# Side-chain recognition between a minibinder and a nucleotidyl transferase domain

The target was a polymerase nucleotidyl transferase domain-containing protein from Bacteroidota.

Target sequence: MESLISNHLPEIKNLFKKYDVKEAYLFGSAARNDLKEDSDIDFLINFSNKSDFESYGNNYFDLLYALQDLLKRNVDLLAEETLSNPYLIESINQSKIQLI

Starting minibinder: MKEKVRIRFPDGSEIVLSLEMGAAEAKAVGGERARKAVLSLARGRAPDVPRRIDVRGRNVIELDPTEDEVIATLKISPSQINVLKYMAEKMRQ

The predicted pose of the binder on its target:
Amino acid sequence: MESLISNHLPEIKNLFKKYDVKEAYLFGSAARNDLKEDSDIDFLINFSNKSDFESYGNNYFDLLYALQDLLKRNVDLLAEETLSNPYLIESINQSKIQLI
Amino acid sequence: MKEKVRIRFPDGSEIVLSLEMGAAEAKAVGGERARKAVLSLARGRAPDVPRRIDVRGRNVIELDPTEDEVIATLKISPSQINVLKYMAEKMRQ
Repeated sequence: MESLISNHLPEIKNLFKKYDVKEAYLFGSAARNDLKEDSDIDFLINFSNKSDFESYGNNYFDLLYALQDLLKRNVDLLAEETLSNPYLIESINQSKIQLI
Repeated sequence: MKEKVRIRFPDGSEIVLSLEMGAAEAKAVGGERARKAVLSLARGRAPDVPRRIDVRGRNVIELDPTEDEVIATLKISPSQINVLKYMAEKMRQ
């Protein structure tokens, strides 16, 4: 796990809790310690059971922007329920690190 | 190739997204819920008078002066597009 992530881990966890994230994972280059200067930070998340569609989009995008502001980098925030590509799912599972 | 996605809110307002190559034009019409969602997506401010706004080169907001409409051009990722499509699908049910 890249030091950028581990150094901010308490704040990252607080943002996940603030926006009702039940489970969150780091994956991709940041999880593999292969982060390039222009690479995105990749997170996979599951929202809690109380998410509804009136709040779903606000929670997703507010969390996305908060993570980008914290990390000073672009973030690729994947919601697990939107994934359908089995090759992508397998790749994520091979590198993912549970954060909460 | 352009793709259009509609998200309707319970108050009858809607967002129409016109998608092309990692960018989106988002138009909010008919109410506060869609307007708030587009402004949150653009991370800009609605101006006091209708005009185009460039928010640090990432998003552009245009308002229709004759109606309560908000138009924004967004730079969005495939993951963000997938979330918007998911919302549109679920809100149609």

All structures and changes in binding described here were computed predictions, not measurements.

## The binder's third helix and other starting positions

Per the model, p.Gln80Tyr/p.Val83Tyr probably impaired recognition of the target relative to the starting design, the initial parent. Both swaps put large aromatic rings on the binder's third helix. Neither design could be placed reliably on the target, so no contact explained the loss.

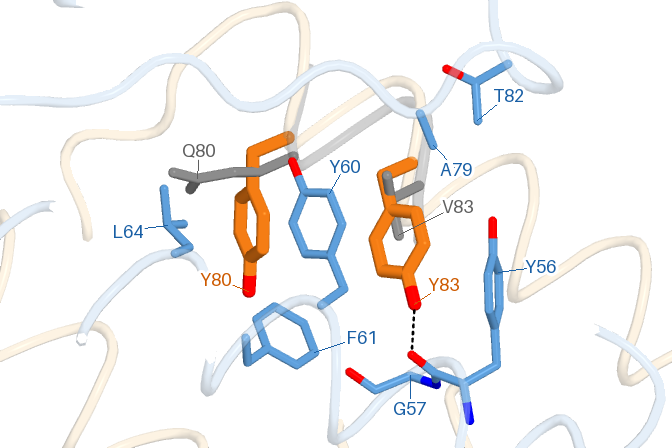
The p.Gln80Tyr/p.Val83Tyr swaps with target Tyr56, Tyr60, Phe61 and Leu64, showing old side chains in gray, new ones in orange and target residues in blue. The close-ups each come from a single predicted structure, whose polar contacts are dashed; the text goes by what most predictions agree on, which may be fewer bonds.

Following p.Arg43Gly/p.Leu84Asn, the binder was predicted to bind less tightly than the parent. Its placement remained uncertain. Glycine and asparagine generally favor helices less than the residues they replaced, so the second and third helices may have suffered.

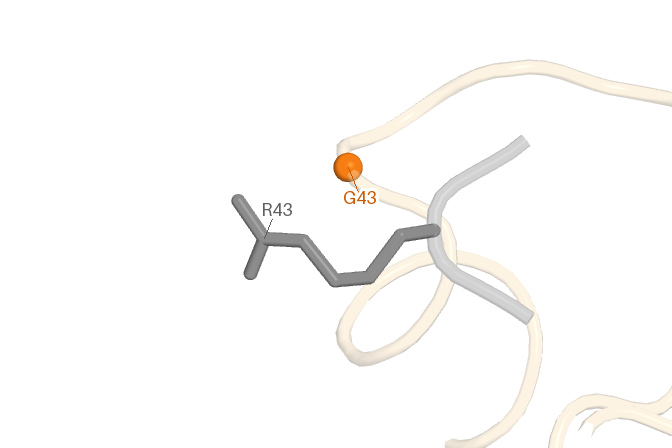
The p.Arg43Gly swap, with the old binder superimposed on the new pose and no target residue near enough to draw.

According to the structural model, p.Ser79Asp/p.Leu84Ala decreased binding. The third helix gained a negative charge and lost hydrophobic bulk, but without a dependable complex neither change could be tied to a contact.

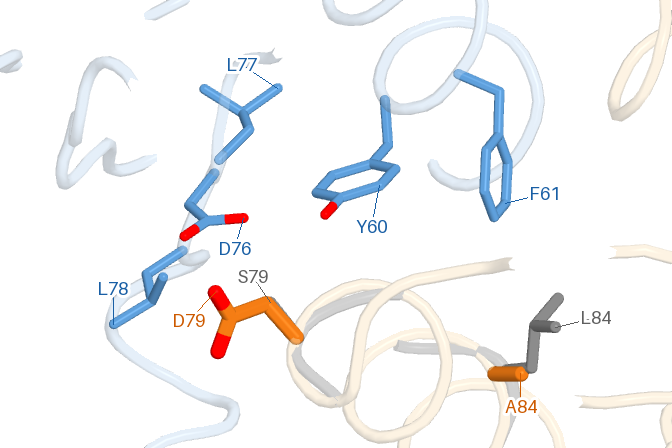
The p.Ser79Asp/p.Leu84Ala swaps with target Tyr60, Phe61, Asp76 and Leu78.

Against the parent, p.Arg43Val/p.Ser79Leu/p.Leu84Met was computed to be weaker. Added hydrophobic character did not produce a defined binding mode. This was another unfavorable mutant lacking binder Leu84, although that residue had always changed alongside others.

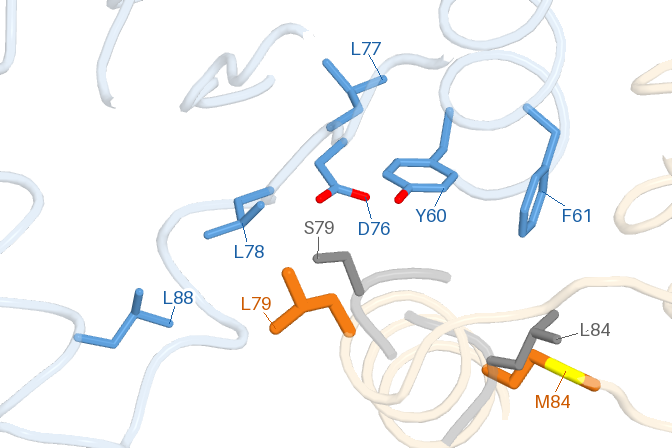
The p.Ser79Leu/p.Leu84Met swaps with target Tyr60, Phe61, Asp76 and Leu78.

Per the model, p.Asn59Ser/p.Lys75Arg/p.Asn82Asp probably left recognition about unchanged. These fairly conservative swaps, in two strands and the third helix, left the docking unresolved, and the starting design remained the parent.

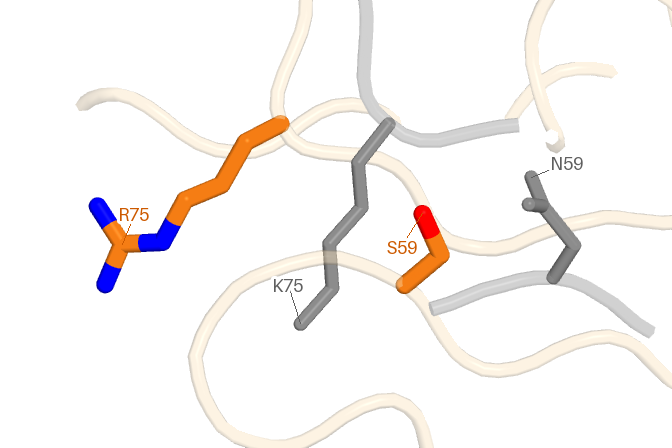
The p.Asn59Ser/p.Lys75Arg swaps, with no target residue near enough to draw.

## Around target Phe61 and Tyr65

Following p.Glu25Val/p.Val29Leu, the binder was predicted to bind far more tightly, and this mutant became the parent. A well-defined complex now emerged. In the binder's first helix, Leu29 lay against target Phe61, and its backbone formed a hydrogen bond with target Tyr65. Binder Val25 made no consistent contact. Leucine's longer reach plausibly suited the aromatic surface, but removing the glutamate may also have mattered, and the swaps were not tested separately.

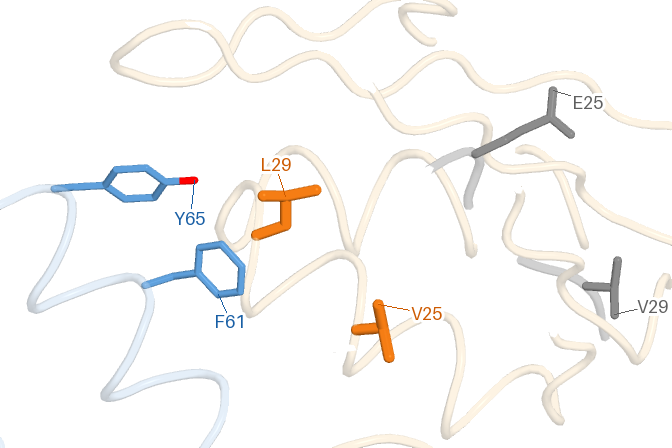
The p.Glu25Val/p.Val29Leu swaps with target Phe61 and Tyr65, the old binder superimposed on the new pose.

According to the structural model, p.Lys27Gln/p.Arg56Asn/p.Met87Tyr decreased binding relative to the new parent. At binder loop position 56, asparagine still rested on target Tyr65 but lost arginine's salt bridge to target Asp69. In the third helix, Met87 had lain against target Glu54 and Gly57, whereas tyrosine met Tyr56 and Gly57. Binder residue 27 only grazed target Asn58 in either form. The lost charge pair or the bulky ring could have been responsible.

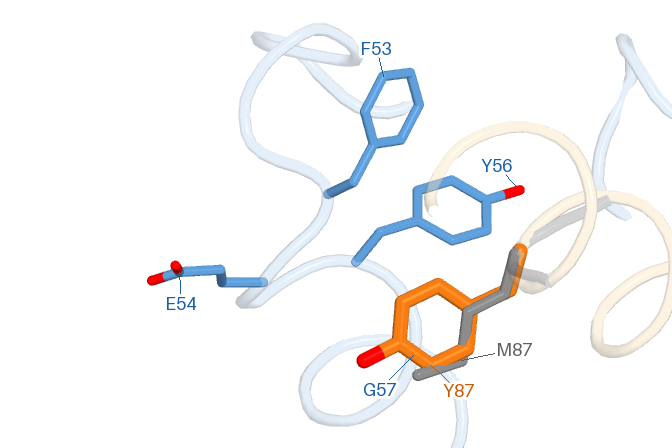
The p.Met87Tyr swap with target Phe53, Glu54, Tyr56 and Gly57.

Against the parent, p.Val55Phe/p.Gln80Met/p.Val83Met was computed to be far weaker. Binder Gln80 had fitted against target Tyr60, Phe61 and Leu64, and methionine traded Tyr60 for Tyr65. Binder Met83 spread beyond valine's partner, target Tyr60, to Tyr56 and Phe61, while Phe55 in the third strand kept valine's contact with target Tyr65. Elsewhere, first-helix contacts shifted and binder Asn59 lost its hydrogen bond to target Tyr65. The added bulk may have pushed the binder out of its seating.

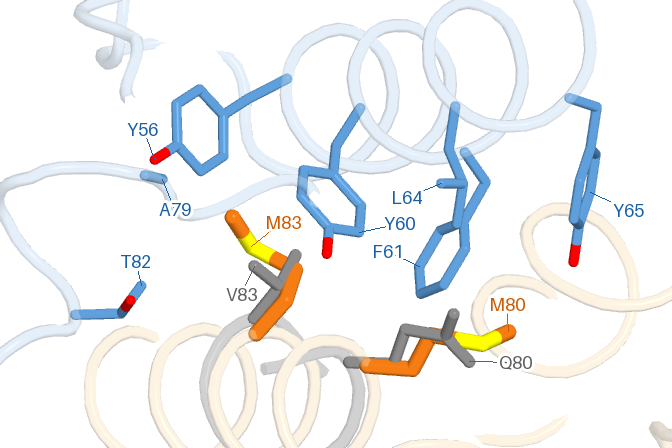
The p.Gln80Met/p.Val83Met swaps with target Tyr56, Tyr60, Phe61, Leu64 and Tyr65.

Per the model, p.Ala24Glu/p.Lys27Glu/p.Leu29Phe probably impaired recognition. Binder Ala24 had sat against target Glu54, but glutamate found no stable partner, perhaps because the like charges repelled. Further along the first helix, Glu27 still only brushed target Asn58, and Phe29 preserved leucine's interactions with target Phe61 and Tyr65. The contacts thus pointed toward position 24 without isolating it.

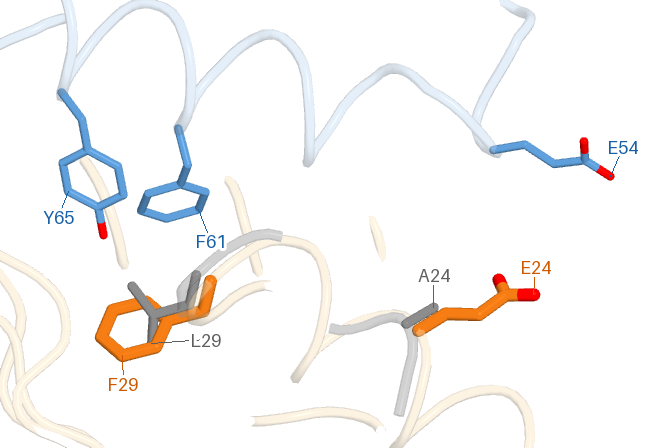
The p.Ala24Glu/p.Leu29Phe swaps with target Glu54, Phe61 and Tyr65.

Following p.Arg56Lys/p.Gln80Asp/p.Lys90Tyr, the binder was expected to bind less tightly. Binder Lys56 retained the contact with target Tyr65 and the salt bridge to Asp69, and binder Tyr90, like lysine before it, leaned on target Phe53. The shorter binder Asp80 formed a hydrogen bond with target Tyr60 and stayed against Phe61, but no longer reached Leu64. Binder Arg58 also moved from target Asn74 to Leu64, Gln68 and the Val75 backbone. The new hydrogen bonds may not have repaid the cost of stripping water from a carboxylate in a hydrophobic patch.

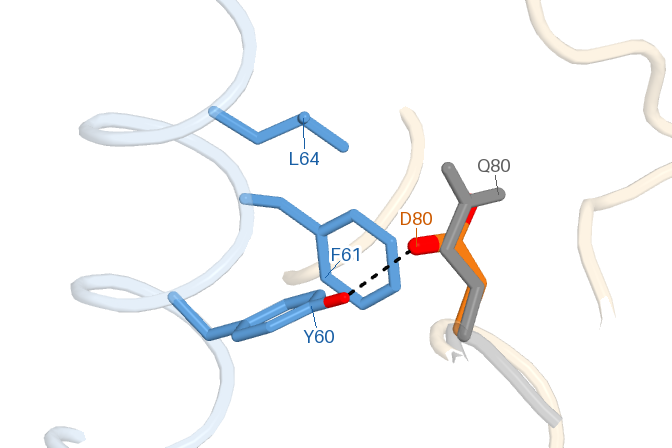
The p.Gln80Asp swap with target Tyr60, Phe61 and Leu64.

## Around target Leu78, Asn58 and Asp69

According to the structural model, p.Ser79Tyr/p.Asn82Leu left binding essentially unaffected, and the parent was kept. In the third helix, Ser79 had formed a hydrogen bond with target Asp76 and touched Leu78. Tyrosine lay against both without that bond, so added surface may have offset the lost polar interaction. Binder residue 82 stayed peripheral, skimming target Thr82 and now Leu83. Target Phe53 exchanged binder Tyr86 for Met91 as a partner.

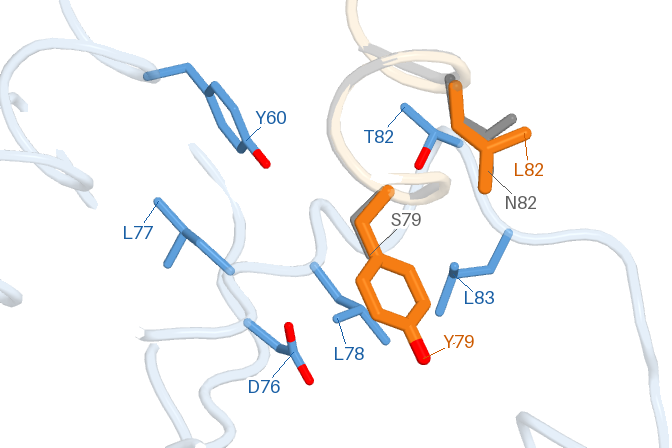
The p.Ser79Tyr/p.Asn82Leu swaps with target Asp76, Leu78, Thr82 and Leu83.

Against the parent, p.Lys27Tyr/p.Arg56Gly was computed to be roughly equivalent, and it was not carried forward. Binder Gly56 gave up the salt bridge to target Asp69 and only grazed Tyr65 and Gln68, while binder Val55 lost its hold on target Tyr65. Binder Tyr27 made fuller contact with target Asn58 than lysine had. Either that gain compensated, or the salt bridge contributed little, as is common for charge pairs exposed to water.

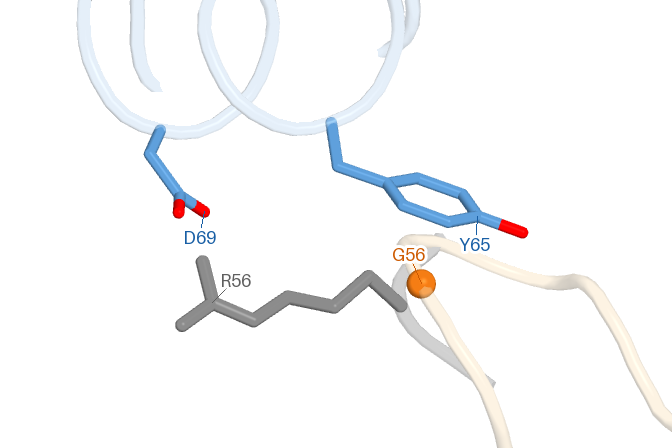
The p.Arg56Gly swap with target Tyr65 and Asp69.

## The surface at target Phe53, Tyr56 and Gly57

Per the model, p.Gln80Ile/p.Met87Tyr/p.Lys90Leu probably impaired recognition severely. Binder Ile80 kept target Phe61 and Leu64 but lost Tyr60. Binder Tyr87 left methionine's site on target Glu54 and Gly57 for Phe53 and Tyr56, while binder residues 86 and 90 both lost contact with target Phe53. Binder Ala24 and Ala28 also came away from target Glu54 and Gly57, respectively. A rigid ring at binder position 87 may have crowded this surface, although the other swaps could share the blame.

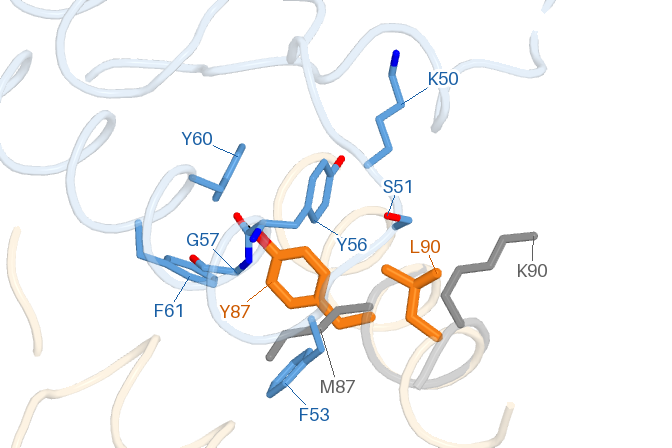
The p.Met87Tyr/p.Lys90Leu swaps with target Phe53, Tyr56 and Gly57.

Following p.Val55Ile/p.Val83Pro/p.Met87Arg, the binder was predicted to bind far less tightly. It could no longer be positioned with confidence, so the fate of the replaced residues' contacts with target Tyr65, Tyr60, Glu54 and Gly57 was unknown. Proline, which lacks a backbone amide hydrogen, may have distorted the third helix, and arginine may have brought too much length and charge to a close-fitting site.

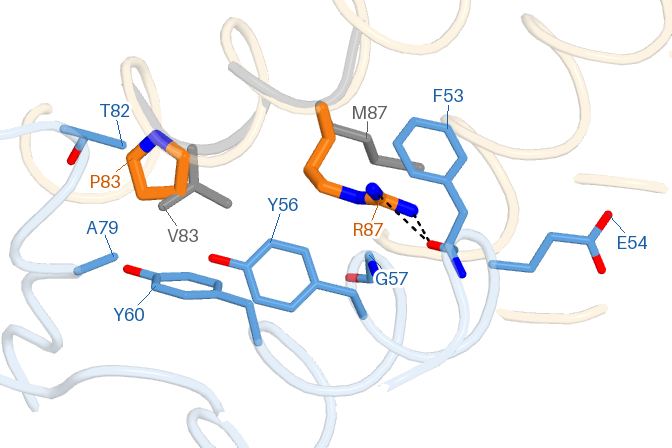
The p.Val83Pro/p.Met87Arg swaps with target Phe53, Glu54, Tyr56, Gly57 and Tyr60.

According to the structural model, p.Asp54Glu/p.Arg56Gly/p.Met87Ile increased binding, and this mutant became the parent. Binder Ile87 kept target Gly57 and exchanged Glu54 for the aromatic Phe53 and Tyr56, while binder Met91 gained a contact with target Phe53. Binder Gly56 replaced arginine's interactions with a hydrogen bond between its backbone and target Gln68. Binder residue 54, in the third strand, had no persistent contact before or after.

A compact hydrophobic side chain plausibly fitted the space over the target's glycine. Isoleucine was therefore a likely contributor, especially as p.Arg56Gly had appeared in a neutral mutant, but no variant isolated its effect.

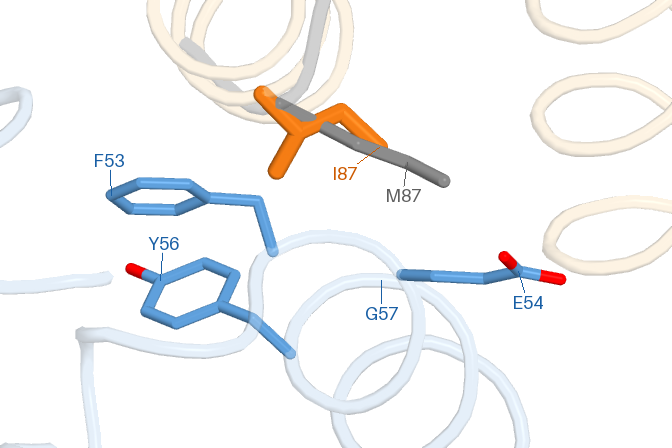
The p.Met87Ile swap with target Phe53, Glu54, Tyr56 and Gly57.

Against this parent, p.Gly56Phe/p.Tyr86Asn/p.Ile87Asn was computed to be far weaker. Binder Tyr86 had spanned target Phe53, Tyr56, Glu81 and Thr82, whereas asparagine only touched Thr82 and formed a hydrogen bond with Glu81. Binder Asn87 still met target Phe53 and Tyr56 and hydrogen-bonded to the Phe53 backbone, but lost Gly57. Binder Lys90 left target Phe53 for a salt bridge with Glu81, and binder Phe56 traded the bond to target Gln68 for contact with Tyr65 and Asp69. The new polar interactions apparently could not replace hydrophobic coverage of the aromatic surface.

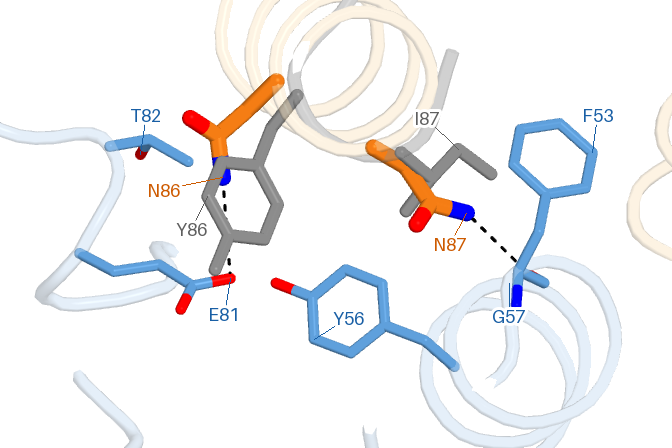
The p.Tyr86Asn/p.Ile87Asn swaps with target Phe53, Tyr56, Gly57, Glu81 and Thr82.

## The interface as a whole

The best design carried p.Glu25Val/p.Val29Leu/p.Asp54Glu/p.Arg56Gly/p.Met87Ile. It had a confidently modelled interface and was predicted to bind far better than the starting design.

Final sequence: MKEKVRIRFPDGSEIVLSLEMGAAVAKALGGERARKAVLSLARGRAPDVPRRIEVGGRNVIELDPTEDEVIATLKISPSQINVLKYIAEKMRQ

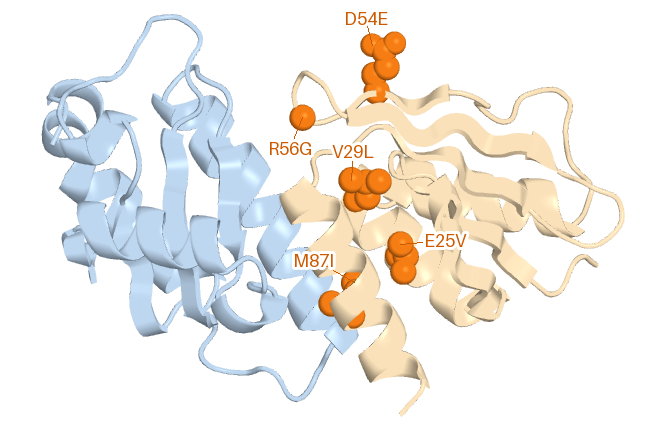
The whole final complex, with the target pale blue, the binder pale orange and side chains that differ from the start shown as orange spheres.

The predictions favored close, mainly hydrophobic coverage of the target's helical face at Phe53, Tyr56, Gly57, Tyr60, Phe61, Leu64 and Tyr65. Because swaps always came in groups, preferences at single positions remained inferences.

On the binder, the favored pattern placed leucines at 29 and 84 against target Phe61, a small Val83 against target Tyr60, and a compact, branched Ile87 over target Gly57. The binder's aromatic Tyr86 and long Lys90 and Met91 covered target Phe53, while its small Ala24 and Ala28 sat close to the target helix. Neutral Gln80 in the binder spanned target Tyr60, Phe61 and Leu64, and every mutant replacing it fared worse.

Around this core, binder Val55 and Asn59 engaged target Tyr65. Polar links ran from binder Arg58 to target Asp40, from binder Ser79 to target Asp76, and from the binder's Gly56 backbone to target Gln68. The salt bridge to target Asp69 appeared dispensable, and binder positions 79 and 82 seemed tolerant.

The predictions disfavored binders with an acid at 24 or 80, a bulky residue or proline at 83, or tyrosine, arginine or asparagine at 87, as well as those that gave up coverage of the target's aromatic rings for new hydrogen bonds.